Q: What is the target?

A: It is an anti-sigma factor antagonist from a Gammaproteobacteria bacterium. The site is a patch of helices and loops, mixing hydrophobic and polar side chains.

Q: The binder is a nanobody, numbered sequentially along its chain, and these are the starting sequences.

Target: MNVSTEVNNTITVARLDGRLDAAAVRNYRDELKKTTEGLDKWMILNMENVDFIDSSGLGLIVSLVRNARENNADVAISNLSAQAQTLFELTRMTRIFSIYADENSALESLS

Nanobody: DVQLVESGGGLVQPGGSLRLSCAASESNFKNNIMAWYRQGPGEQRELVAVIINETTAAYADSVKGRFTISRDNAKNMVYLLMSNLRPEDTAVYYCNRILNKPWGQGTQVTVSS

Structure prediction before any mutation:
Amino acid sequence: MNVSTEVNNTITVARLDGRLDAAAVRNYRDELKKTTEGLDKWMILNMENVDFIDSSGLGLIVSLVRNARENNADVAISNLSAQAQTLFELTRMTRIFSIYADENSALESLS
Amino acid sequence: DVQLVESGGGLVQPGGSLRLSCAASESNFKNNIMAWYRQGPGEQRELVAVIINETTAAYADSVKGRFTISRDNAKNMVYLLMSNLRPEDTAVYYCNRILNKPWGQGTQVTVSS
């Protein structure tokens, strides 16, 4: 998995590309956690190019939200596939995250 | 790529029960989020149950209270226990890792008198 980040108008956008699994957690957990500690208010996780997720990857996303909130910030998710959206709805992850159809909708709403 | 083999389907009367099985060949099975899907005649495939780990599962509203998903990580198996079956449960049932694109052949469940 690759992660790219940019700041757009004080909002940090992290774009995930590939498999959100145990290897991704091992490679990116510390970087993403540090990013959540430096947020102005919002990070957007763009999941458009995530093509696999396991329990480790889901756990990482939950931990990022918790860490951001400990630092008076928050994490939103954009660009979930239909299957990922259904997973999030059935498991009630929609109660944890602000979820947007696409990155531009998230940026507009959170600005 | 992981092979997934579904079995246990068949013809059953309304109110009956079936237990579906899914055998996976993947070595790190315990971390996989596993799901059962179904596809009825002329319908799109839909998610009916998901299991994140041995204790965390969720269900579509249409099957809540009637279906139970479970897993045996030592045997790389996922199960779907279907109870109080209805004609609308008639479908081909598929097992898969969440978001995985390759599908197995599925197992046919037919609920009819």

What kind of evidence is there?

A: All structures and binding changes are computed by a model, and none is measured. Each variant is compared with the best design so far.

Q: What does Ala58→Gly do in the nanobody's CDR2?

A: It is predicted to improve binding and is carried forward. Alanine rests on target Leu90 and Thr91, while glycine only grazes Leu90. However, binder Ile33, Tyr37 and Val50 gain packing on target Leu87, Gln83 and Leu90, respectively. Removing the methyl group may let the surfaces settle together.

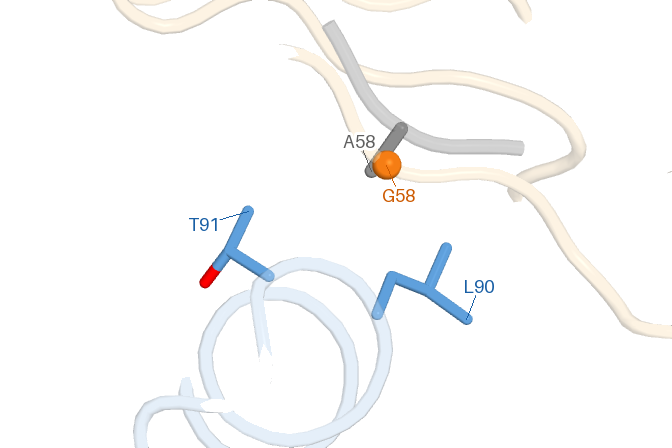
Ala58→Gly beside target Leu90 and Thr91, with the old side chain gray, the new one orange and target residues blue. In every panel, a dashed line is a polar contact in that particular model; the discussion ignores those that don't recur across predictions.

Q: And Ile52→Thr, in the same loop?

A: This is a poorer predicted binder. Isoleucine packs against target Leu58 and Thr91, whereas the smaller, polar threonine just brushes Ser55. New hydrogen bonds from binder Asn31 and Asn53 apparently cannot replace that packing.

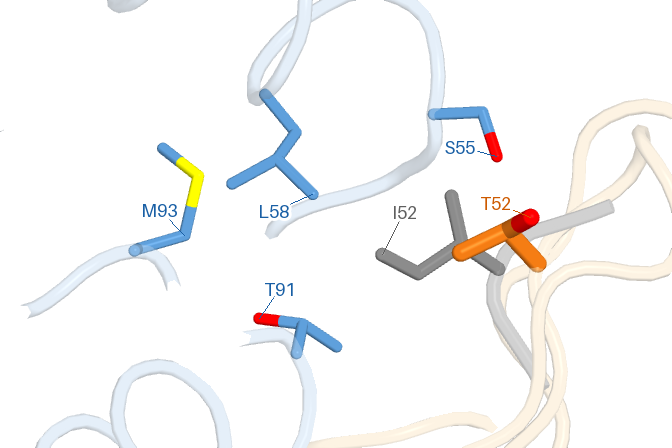
Ile52→Thr with target Ser55, Leu58, Thr91 and Met93.

Q: How does Ile98→Glu fare in CDR3?

A: It is far less likely to bind, by the model. Glutamate keeps isoleucine's contact with target Leu87 but loses Ile53, and binder Tyr37 and Leu99 lose their hydrogen bonds to target Gln83. A charge is probably costly in such hydrophobic surroundings.

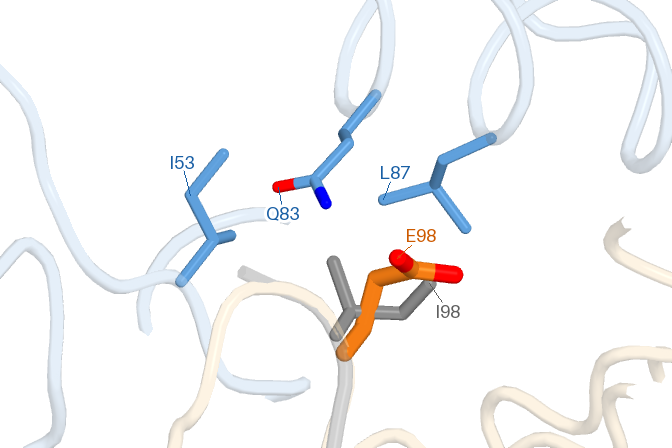
Ile98→Glu with target Ile53, Gln83 and Leu87.

Q: What about Tyr59→Phe in CDR2?

A: Predicted binding is about the same, so tyrosine stays. Either ring hardly reaches target Leu90, suggesting the hydroxyl matters little. Binder Ile33 loses contact with target Leu58 at no evident cost.

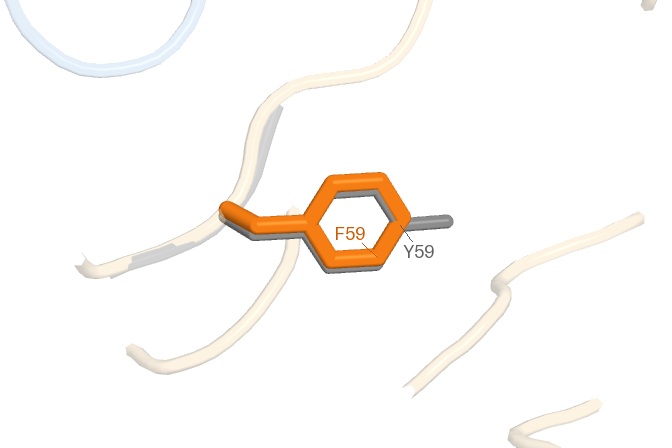
Tyr59→Phe, with no target residue close enough to draw.

Q: What happens with Ile33→Tyr in CDR1?

A: The swap is predicted to weaken binding. Both side chains contact target Asp54, Ser55, Leu58 and Leu87. Despite some gains elsewhere, binder Val50 loses target Leu87 and binder Ile52 loses target Leu58, so the ring may be displacing its neighbors.

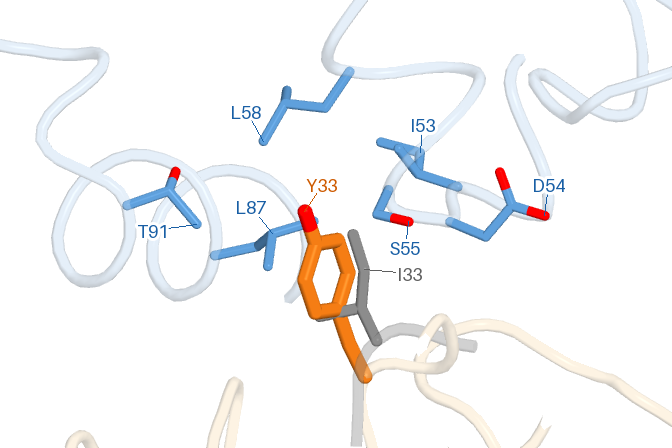
Ile33→Tyr with target Asp54, Ser55, Leu58 and Leu87.

Q: And Gly58→Pro in CDR2?

A: It is predicted to impair binding severely. Proline packs on target Leu90 and Thr91, which glycine largely leaves alone, but binder Ile33 loses target Leu87 and binder Val50 loses target Leu90. As with alanine, contact here seems to come at the expense of the wider fit, and proline also restricts the backbone.

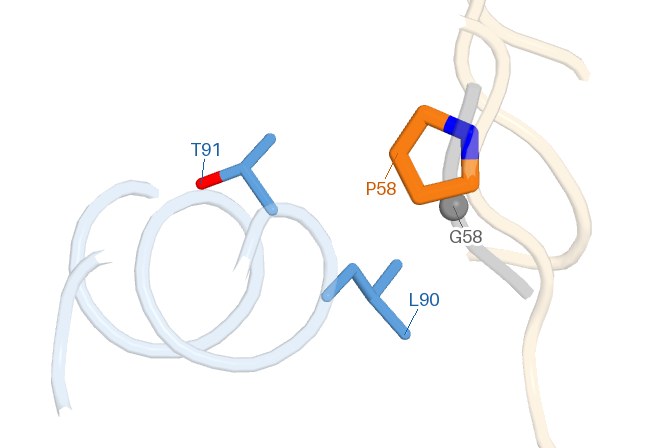
Gly58→Pro with target Leu90 and Thr91.

Q: What does Val50→Phe do in CDR2?

A: It gives a much poorer predicted binder. Valine sits against target Leu87 and Leu90, but with phenylalanine the model finds no reliable arrangement of the complex. The ring is plausibly too large, though there are no trustworthy contacts to check.

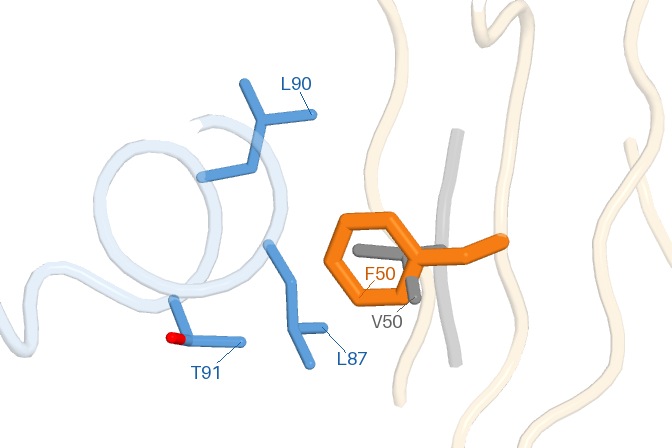
Val50→Phe with target Leu87, Leu90 and Thr91.

Q: How about Asn32→Lys in CDR1?

A: By the model, this variant is less likely to bind. Asparagine lightly touches target Phe52 and Asp54, while lysine makes no lasting contact, even with that acid nearby. Binder Ile33 and Tyr37 lose packing on target Leu58 and Gln83, so the effect may be indirect.

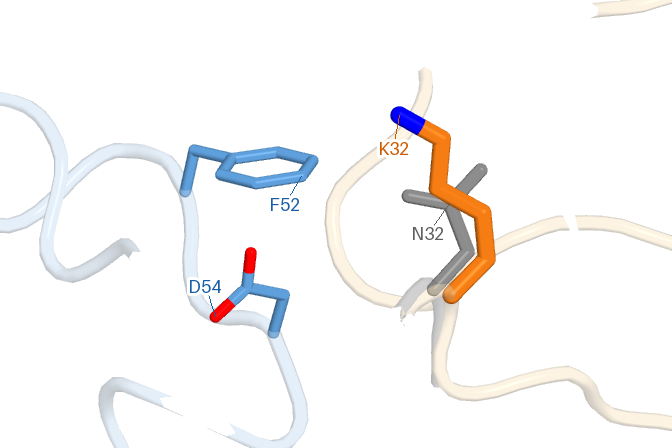
Asn32→Lys with target Phe52 and Asp54.

Q: And Asn31→Leu, next door?

A: This is a better predicted binder and becomes the best design so far. Both residues hydrogen-bond to target Ser55 through backbone atoms, so asparagine's amide appears dispensable. The contacts are unchanged and do not explain the gain.

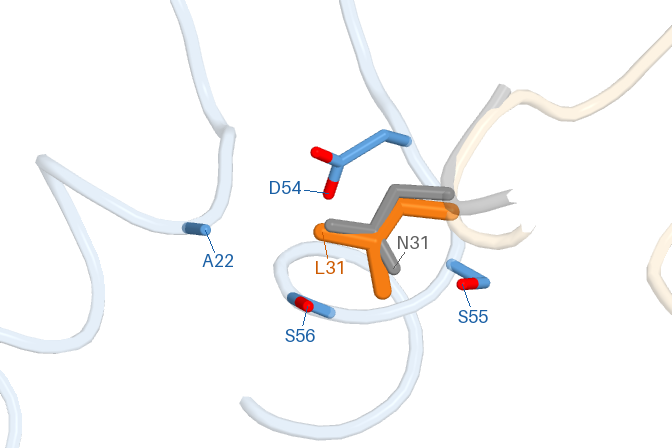
Asn31→Leu with target Ala22, Asp54, Ser55 and Ser56.

Q: What comes of Arg97→Tyr in CDR3?

A: Predicted binding weakens sharply. Arginine lies near the like charge of target Arg19, but it also packs on target Phe52. Tyrosine removes the charge yet scarcely touches Phe52, and binder Tyr37 loses packing on target Gln83. The packing seems to outweigh any repulsion.

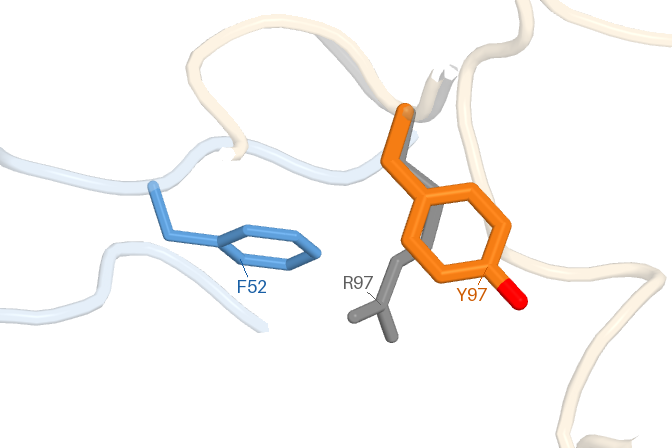
Arg97→Tyr with target Phe52.

Q: What about Ala57→Ser in CDR2?

A: The prediction is essentially unchanged, and alanine remains. Both residues only skim target Leu90, so an added hydroxyl probably has little to engage.

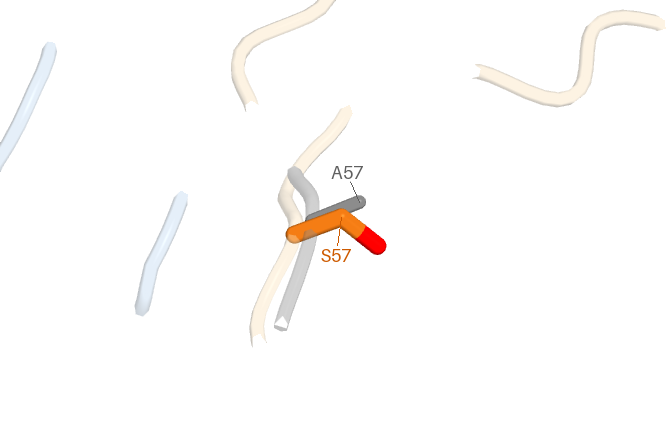
Ala57→Ser, with no target residue near enough to show.

Q: How does Leu99→Gly fare in CDR3?

A: It is predicted to impair binding greatly. Leucine packs against target Asp51, Phe52 and Gln83. Glycine keeps the backbone hydrogen bond to Gln83 but none of the packing, and binder Tyr37 and Ile98 lose contacts too. The hydrogen bond alone appears insufficient.

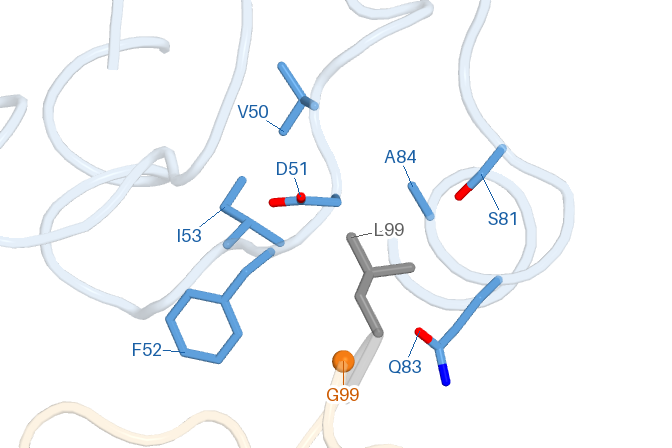
Leu99→Gly with target Asp51, Phe52 and Gln83.

Q: And Val50→Asn in CDR2?

A: The model makes this variant far less likely to bind. Asparagine holds on to target Leu87 but loses valine's contact with Leu90. It is close to valine in size, so the likely problem is a polar amide against leucines that cannot hydrogen-bond with it.

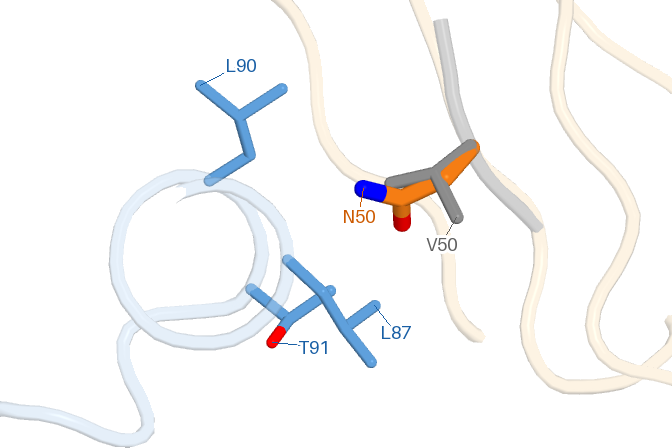
Val50→Asn with target Leu87, Leu90 and Thr91.

Q: What does Ile52→Trp do in that loop?

A: The result is a far poorer predicted binder. Isoleucine's fit against target Leu58 and Thr91 gives way to a complex the model cannot place with confidence. Tryptophan is presumably too bulky.

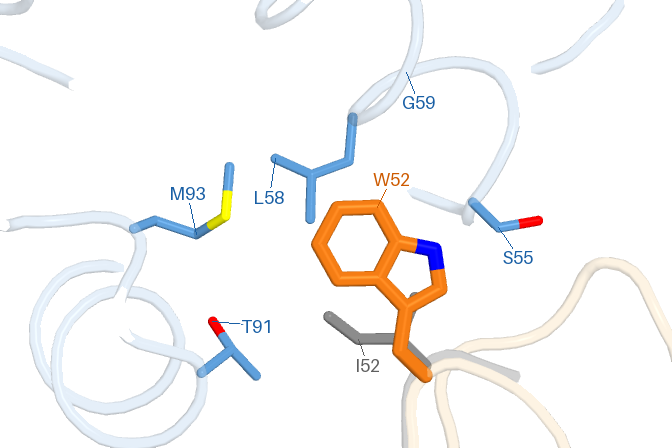
Ile52→Trp with target Ser55, Leu58, Thr91 and Met93.

Q: How about Ile98→Thr in CDR3?

A: It is predicted to weaken binding. Threonine still contacts target Leu87, but binder Ile33 and Val50 both lose that residue, while some new packing forms elsewhere. Together with glutamate, this suggests that polarity here unsettles the surrounding interface.

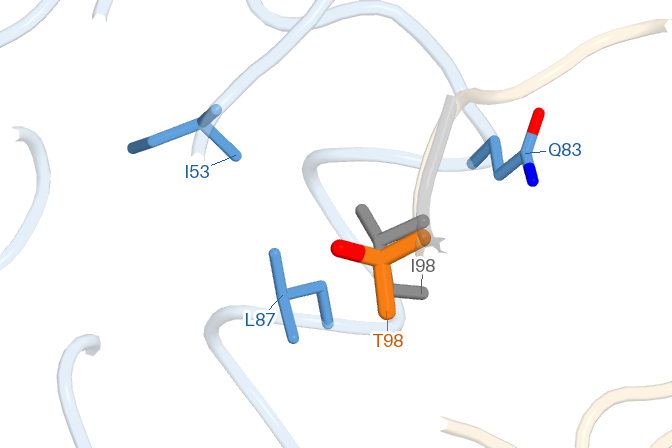
Ile98→Thr with target Ile53, Gln83 and Leu87.

Q: And Ile52→Thr, now with Leu31 in the binder?

A: Here it is predicted to impair binding heavily. Again, packing on target Leu58 and Thr91 is traded for a faint touch on Ser55. The extra hydrogen bonds seen earlier do not appear, and binder Tyr37 loses packing on target Gln83, which may explain the larger drop.

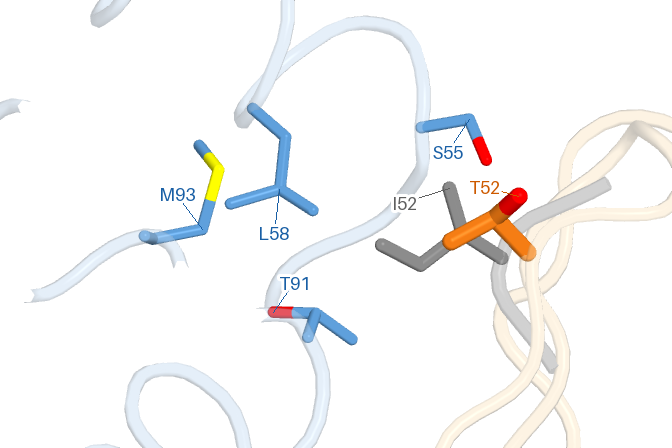
Ile52→Thr with target Ser55, Leu58, Thr91 and Met93.

Q: What happens with Leu99→Met in CDR3?

A: It is predicted to strengthen binding and is carried forward. Methionine keeps leucine's packing on target Asp51, Phe52 and Gln83, and the backbone hydrogen bond to Gln83, while binder Ile98 loses target Leu87. A flexible, unbranched chain may fit more comfortably, but the contacts give no clear reason.

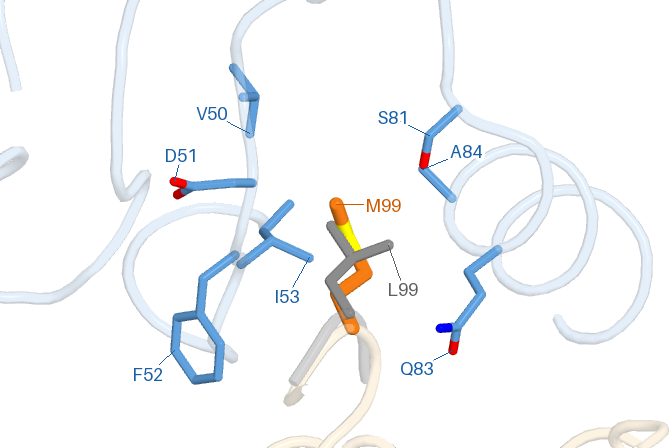
Leu99→Met with target Asp51, Phe52 and Gln83.

Q: And Ala57→Asp in CDR2?

A: Predicted binding hardly shifts, so alanine is kept. Both side chains make only glancing contact with target Leu90 and Thr91, and binder Ile98 regains target Leu87. This peripheral position seems to tolerate even a charge.

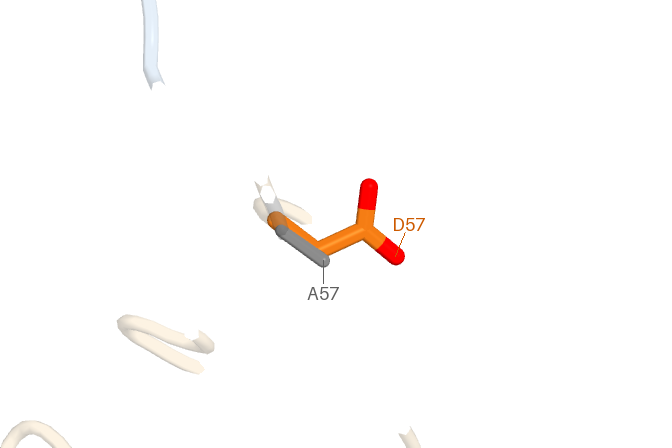
Ala57→Asp, with no target residue within drawing range.

Q: Which design is best overall?

A: The one combining Ala58→Gly, Asn31→Leu and Leu99→Met. It is a far better predicted binder than the starting nanobody, with a confidently modelled interface.

Final design: DVQLVESGGGLVQPGGSLRLSCAASESNFKLNIMAWYRQGPGEQRELVAVIINETTAGYADSVKGRFTISRDNAKNMVYLLMSNLRPEDTAVYYCNRIMNKPWGQGTQVTVSS

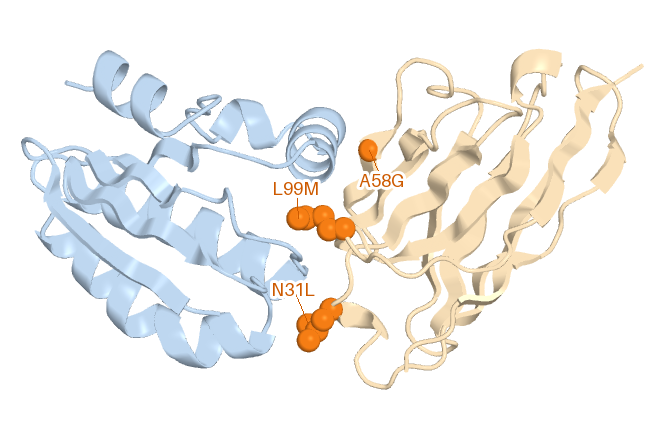
The whole final complex, with the target pale blue, the binder pale orange and the side chains that differ from the start as orange spheres.

Q: What does this target want from a binder?

A: The predictions favor medium-sized aliphatic side chains over target Leu58, Leu87, Leu90 and Thr91, supplied by binder Ile33, Val50 and Ile52, with a nonpolar Ile98 alongside. They favor a long hydrophobic side chain at binder position 99, preferably methionine, against target Asp51, Phe52 and Gln83, and Arg97 against target Phe52. Hydrogen bonds from binder Leu31 to target Ser55, and from binder Tyr37 and Met99 to target Gln83, complete the modelled interface.

In the binder, glycine is preferred at 58, leucine at 31 and asparagine over lysine at 32, while 57 and 59 tolerate the swaps tried. The predictions argue against aromatic rings at 33, 50, 52 and 97, polar replacements at 50, 52 and 98, proline at 58, and removing the side chain at 99.